# Recognition of a Bradyrhizobium DUF6894 protein by an antibody Fv

The target was a DUF6894 domain-containing protein from Bradyrhizobium.

Target sequence: MTRYFFQITNGAPHDDDVGEELQDDHAAWVCAKRLARDIEDSLHPNGNWQVEVHDASGPVCVLRIQSKMLR

Starting Fv, with its heavy chain (HC) and light chain (LC) each numbered sequentially: VH: QVQLVQSGAEVKKPGSSVKVSCKASGYGSTFFFINWVRQAPGQGLEYLGIILPRFGIENYNEKFKGRVTITADKSTSTAYMELSSLRSEDTAVYYCARRGYIDFDTDEEDWVWGQGTMVTVSS VL: DVVMTQSPLSLPVTLGQPASISCRSSQSLVNSSGHTRLYWFQQRPGQSPRRLIYQASNRASGVPDRFSGSGSGTDFTLKISRVEAEDVGVYYCMQQRGLQMTFGQGTKLEIK

All structures and shifts in binding described here were computed, and none was checked by experiment.

## CDR-L1 and CDR-H3 along the target helix

The first mutant carried LC S33T in CDR-L1, and its predicted affinity was about that of the starting design, which remained the baseline. LC Ser33 had rested against target Arg37, whereas threonine only grazed it. New contacts appeared elsewhere, between HC Phe33 and target Ile39 and between HC Tyr101 and target Arg37, without a net benefit.

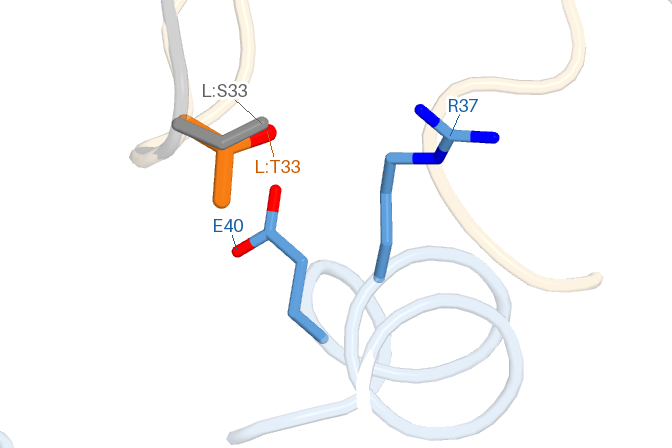
LC S33T beside target Arg37 and Glu40, with the old side chain gray, the new one orange and target residues blue. These views use one predicted model apiece and draw its polar contacts as dashes; the text counts only contacts that most of the models share.

HC G28S, HC Y101E and LC S32Y were made together, and predicted binding was weaker. The mutant could not be placed reliably on the target, so only the old contacts offered clues. HC Gly28 had no lasting partner, HC Tyr101 had lain against target Arg34 and hydrogen-bonded to Asp38, and LC Ser32 had hydrogen-bonded to target Glu40. A glutamate near target Asp38 may have been repelled, but no single edit could be blamed, and all three were dropped.

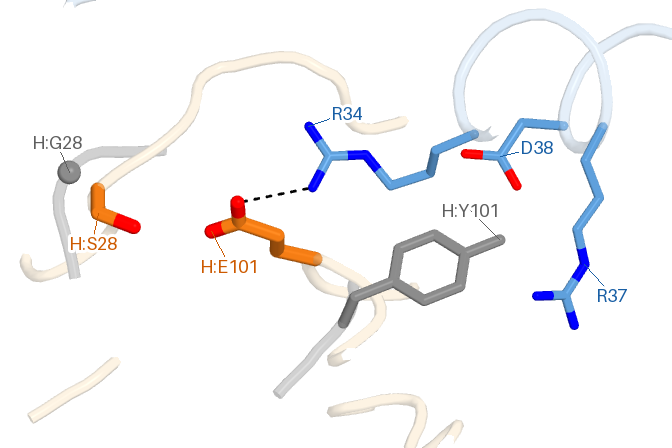
HC Y101E and HC G28S, with target Arg34, Arg37 and Asp38.

## CDR-H1, CDR-H3 and CDR-L1 around the helix and strands

With HC F31L in CDR-H1, predicted affinity rose, and this mutant became the baseline. Phenylalanine had touched target Phe6, Cys31 and Leu35, of which leucine kept only Phe6. Nearby, HC Ser29 gained a hydrogen bond to target Glu20, and HC Arg54 shifted its packing from target Gly19 to Asp16 and Val18. HC Phe55 lost its contact with target Leu35 and its backbone hydrogen bond to His14. The smaller side chain may have let the neighboring loops settle more favorably.

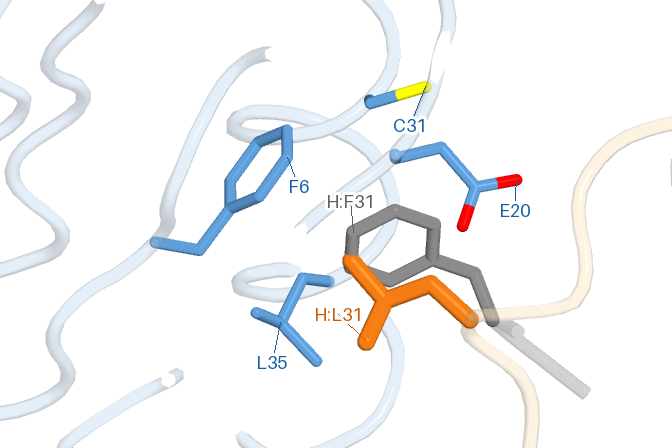
HC F31L among target Phe6, Glu20, Cys31 and Leu35.

HC D103Y in CDR-H3 made the modelled interaction weaker and was not kept. Both residues bonded to target Arg34 through their backbone, so the direct contact did not explain the result. The cost may have been indirect: despite some gains in CDR-H2, HC Ser29 lost its bond to target Glu20 and HC Phe104 lost contact with target Ala27.

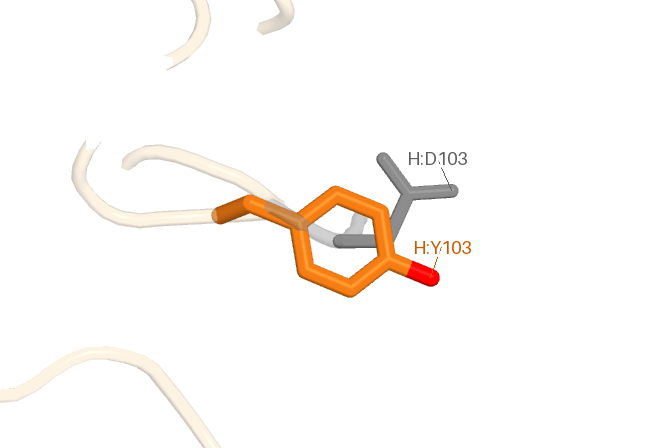
HC D103Y, with the old binder laid onto the new pose and no target residue near enough to draw.

LC N31R in CDR-L1 left predicted binding essentially unchanged, and the baseline stood. Asparagine had only skimmed target Glu40 and Asp41, while arginine formed salt bridges with both. Such pairs must repay the cost of shedding water and immobilizing a long side chain, which perhaps cancelled their benefit here.

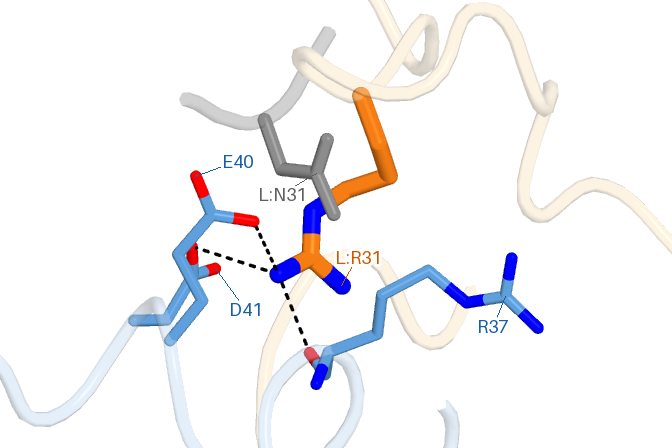
LC N31R with target Arg37, Glu40 and Asp41.

The next mutant carried HC L31I, and predicted affinity fell, so leucine stayed. Isoleucine reached target Glu20 and Leu35 as well as Phe6, but HC Arg54 and HC Phe55 reverted toward their starting contacts. Leucine had now outranked both a larger residue and its own β-branched isomer, suggesting that shape mattered more here than breadth of contact.

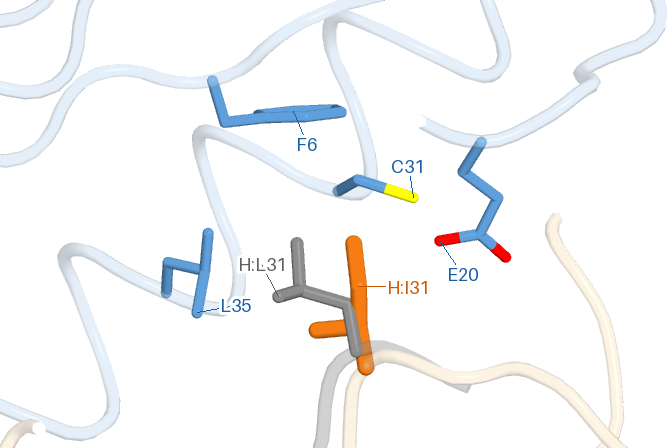
HC L31I among target Phe6, Glu20, Cys31 and Leu35.

After HC F33T, also in CDR-H1, predicted binding was weaker, and the edit was discarded. The phenyl ring had covered target Asp38 and Ile39 on the helix, whereas threonine made no lasting contact. It was probably too short to fill that space.

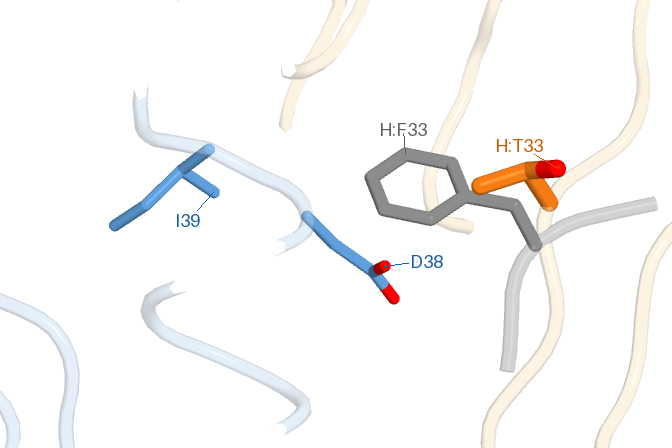
HC F33T beside target Asp38 and Ile39.

LC S33G made little difference to the modelled interaction and was not adopted. In this baseline, LC Ser33 hydrogen-bonded to target Glu40 through both backbone and side chain, and glycine kept neither bond. New hydrogen bonds from LC Ser32 to target Asp41 and from LC His35 to target Arg37 may have compensated.

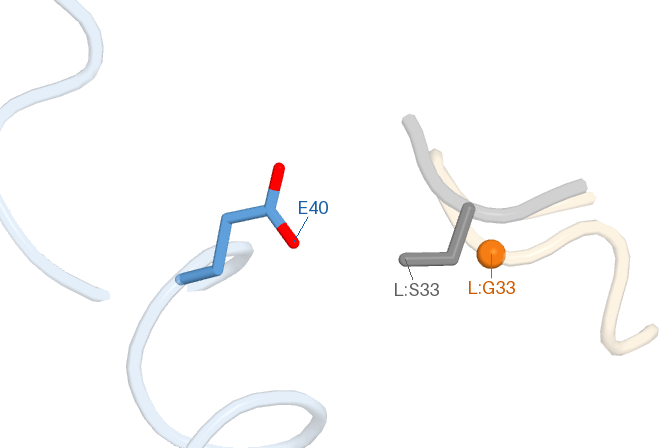
LC S33G beside target Glu40.

## CDR-L3 at the end of the helix

With LC L99G in CDR-L3, predicted affinity rose sharply, and the mutant became the baseline. Leucine had leaned on target Ser42, while glycine formed a backbone-to-backbone hydrogen bond with target Asp41. The heavy chain gained packing too, HC Leu31 against target Leu35 and HC Phe33 against target Ser42 and Leu43. Removing the side chain probably let the end of the helix approach both chains more closely.

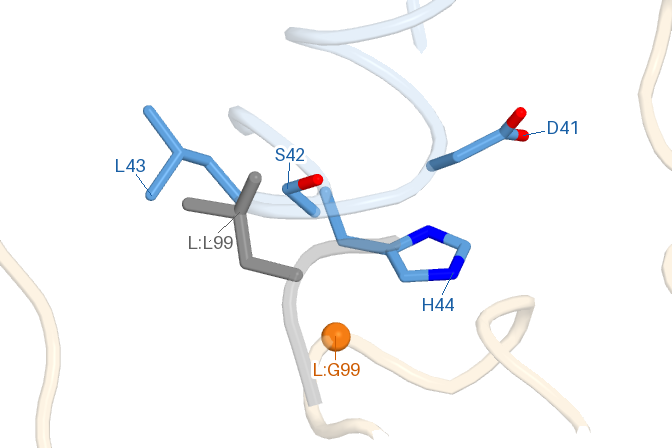
LC L99G with target Asp41, Ser42, Leu43 and His44, the old binder laid onto the new pose.

LC R97G, in the same loop, left predicted affinity about level, so the baseline was unchanged. Arginine's hydrogen bonds to target His44 disappeared, and glycine merely brushed target Asp41. Gains elsewhere may have offset this and other losses: LC Gly98 bonded to the backbone of target Asp41, HC Asn59 bonded to that of target Ser42, and HC Ile57 met target Trp49.

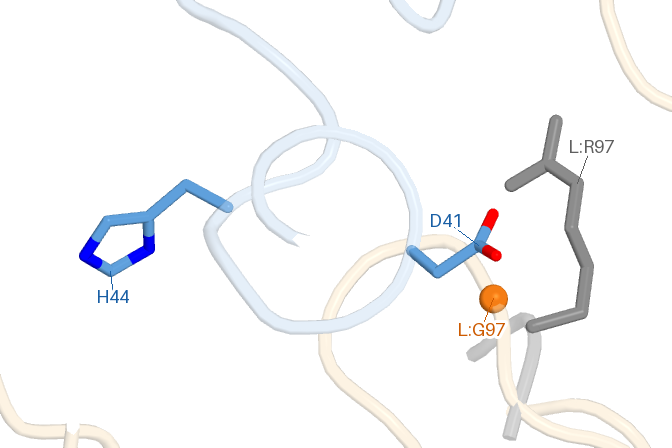
LC R97G with target Asp41 and His44.

## CDR-H2 and the light-chain loops

One mutant combined HC F55H, LC R97G and LC G98F. The modelled interaction got stronger, and all three edits entered the baseline. In CDR-H2, HC His55 kept phenylalanine's contacts with target Ile8, His14 and Asp16, gave up Asp15, and replaced packing against Phe6 with a hydrogen bond to its backbone. A ring with polar nitrogens plausibly suited this partly polar site.

LC Gly97 again lacked the bonds to target His44, and LC Phe98 made only glancing contacts with target Asp41, Leu43, Pro45 and Met69, where glycine had skimmed Asp41 and His44. Since LC R97G alone had been neutral, the gain probably involved one or both of the other edits, but their shares could not be separated.

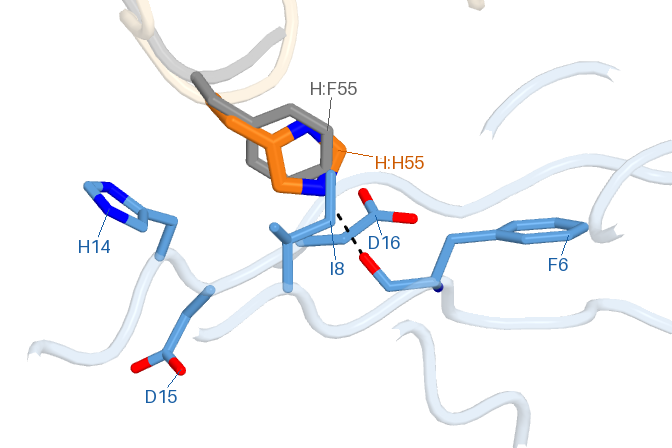
HC F55H among target Phe6, Ile8, His14, Asp15 and Asp16.

When HC S29R, HC I57N and LC S32K were introduced together, predicted affinity fell, and none was kept. HC Arg29 lost serine's hydrogen bond to target Glu20. HC Asn57 hydrogen-bonded to target His14 but gave up isoleucine's contacts with Ile8 and Trp49, while LC Lys32 exchanged a hydrogen bond to target Glu40 for a salt bridge. Lost hydrophobic packing and the lost serine bond at HC position 29 were both plausible causes, though neither was tested alone.

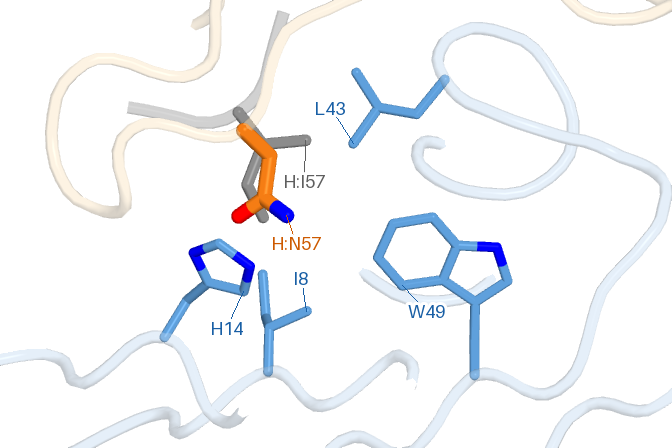
HC I57N among target Ile8, His14, Leu43 and Trp49.

HC R54W in CDR-H2 made predicted binding far weaker, and arginine was retained. It had formed salt bridges with target Asp16 and Glu20, hydrogen-bonded to the backbone of Gly19 and lain against Val18. Tryptophan kept only the Val18 contact. A neutral ring apparently could not replace a positive charge in this acidic patch.

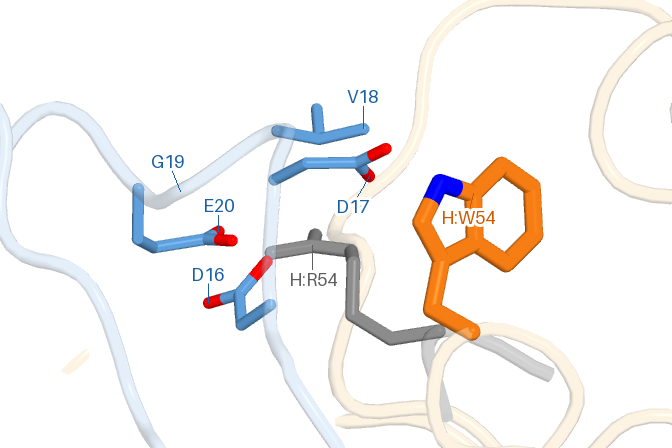
HC R54W with target Asp16, Asp17, Val18, Gly19 and Glu20.

LC Q27I, LC Q55E and LC Q96T altered all three light-chain CDRs at once, with no appreciable change in predicted affinity, and the baseline stood. LC Ile27 lost a faint contact with target Met69, and LC Thr96 lost glutamine's hydrogen bond to target Ser42. LC Glu55 turned a slight contact with target Arg37 into a salt bridge, and LC Phe98 gained a backbone bond to target Asp41. These gains and losses may have balanced.

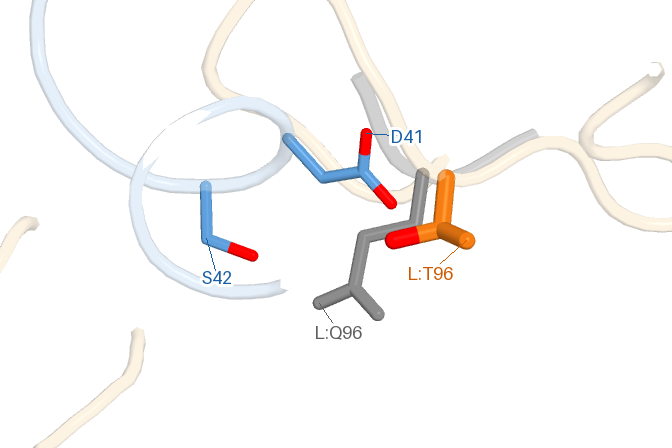
LC Q96T beside target Asp41 and Ser42.

With HC H55R, the modelled interaction got weaker, so histidine stayed. Arginine hydrogen-bonded to the backbone of target Ile8 instead of Phe6, and it still touched Ile8 and His14 but no longer Asp16. Neighboring HC Ile57 lost its packing against target Ile8 and His14, suggesting that the longer side chain had crowded it out.

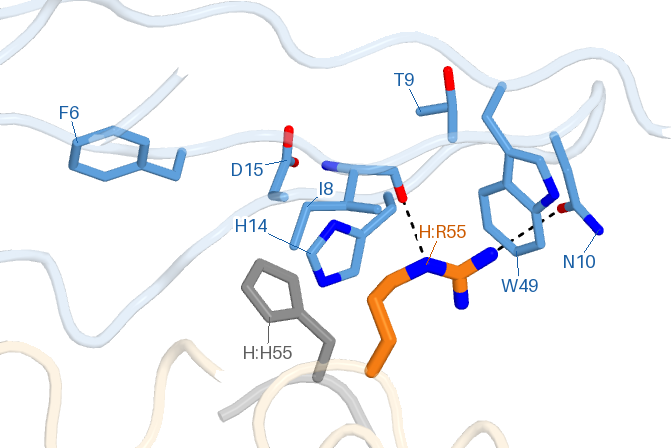
HC H55R with target residues including Phe6, Ile8, His14 and Trp49.

## The interface as a whole

The best design carried HC F31L, HC F55H, LC R97G, LC G98F and LC L99G, and its predicted binding was far stronger than that of the starting Fv.

Final design: VH: QVQLVQSGAEVKKPGSSVKVSCKASGYGSTLFFINWVRQAPGQGLEYLGIILPRHGIENYNEKFKGRVTITADKSTSTAYMELSSLRSEDTAVYYCARRGYIDFDTDEEDWVWGQGTMVTVSS VL: DVVMTQSPLSLPVTLGQPASISCRSSQSLVNSSGHTRLYWFQQRPGQSPRRLIYQASNRASGVPDRFSGSGSGTDFTLKISRVEAEDVGVYYCMQQGFGQMTFGQGTKLEIK

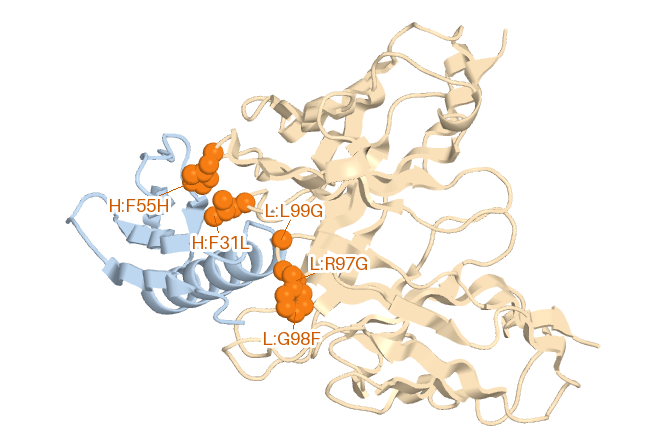
The final complex, with the target pale blue, the binder pale orange and side chains that differ from the start as orange spheres.

On the target's strands and acidic loop, the predictions favored arginine at HC 54 to pair with target Asp16 and Glu20, and leucine over phenylalanine or isoleucine at HC 31. They preferred histidine to arginine at HC 55. Hydrophobic HC Ile57 and small, polar HC Ser29 also appeared useful, though that evidence came from a combined mutant.

Along the helix, the predictions favored a large hydrophobic side chain at HC 33 and, strongly, glycine at LC 99, whose backbone bonded to target Asp41 and Leu43 in the final model. CDR-H3 held target Arg34 through HC Tyr101 and the backbones of HC Asp103 and HC Thr106, while HC Phe104, never varied, covered the helix's first turns.

The predictions argued against trading the charge at HC 54 for aromatic bulk, shrinking HC 33 to threonine, or placing tyrosine at HC 103 or leucine at LC 99. Mutants that added light-chain salt bridges brought no rise in predicted affinity, so on that side a close backbone fit seemed to matter more than extra charge.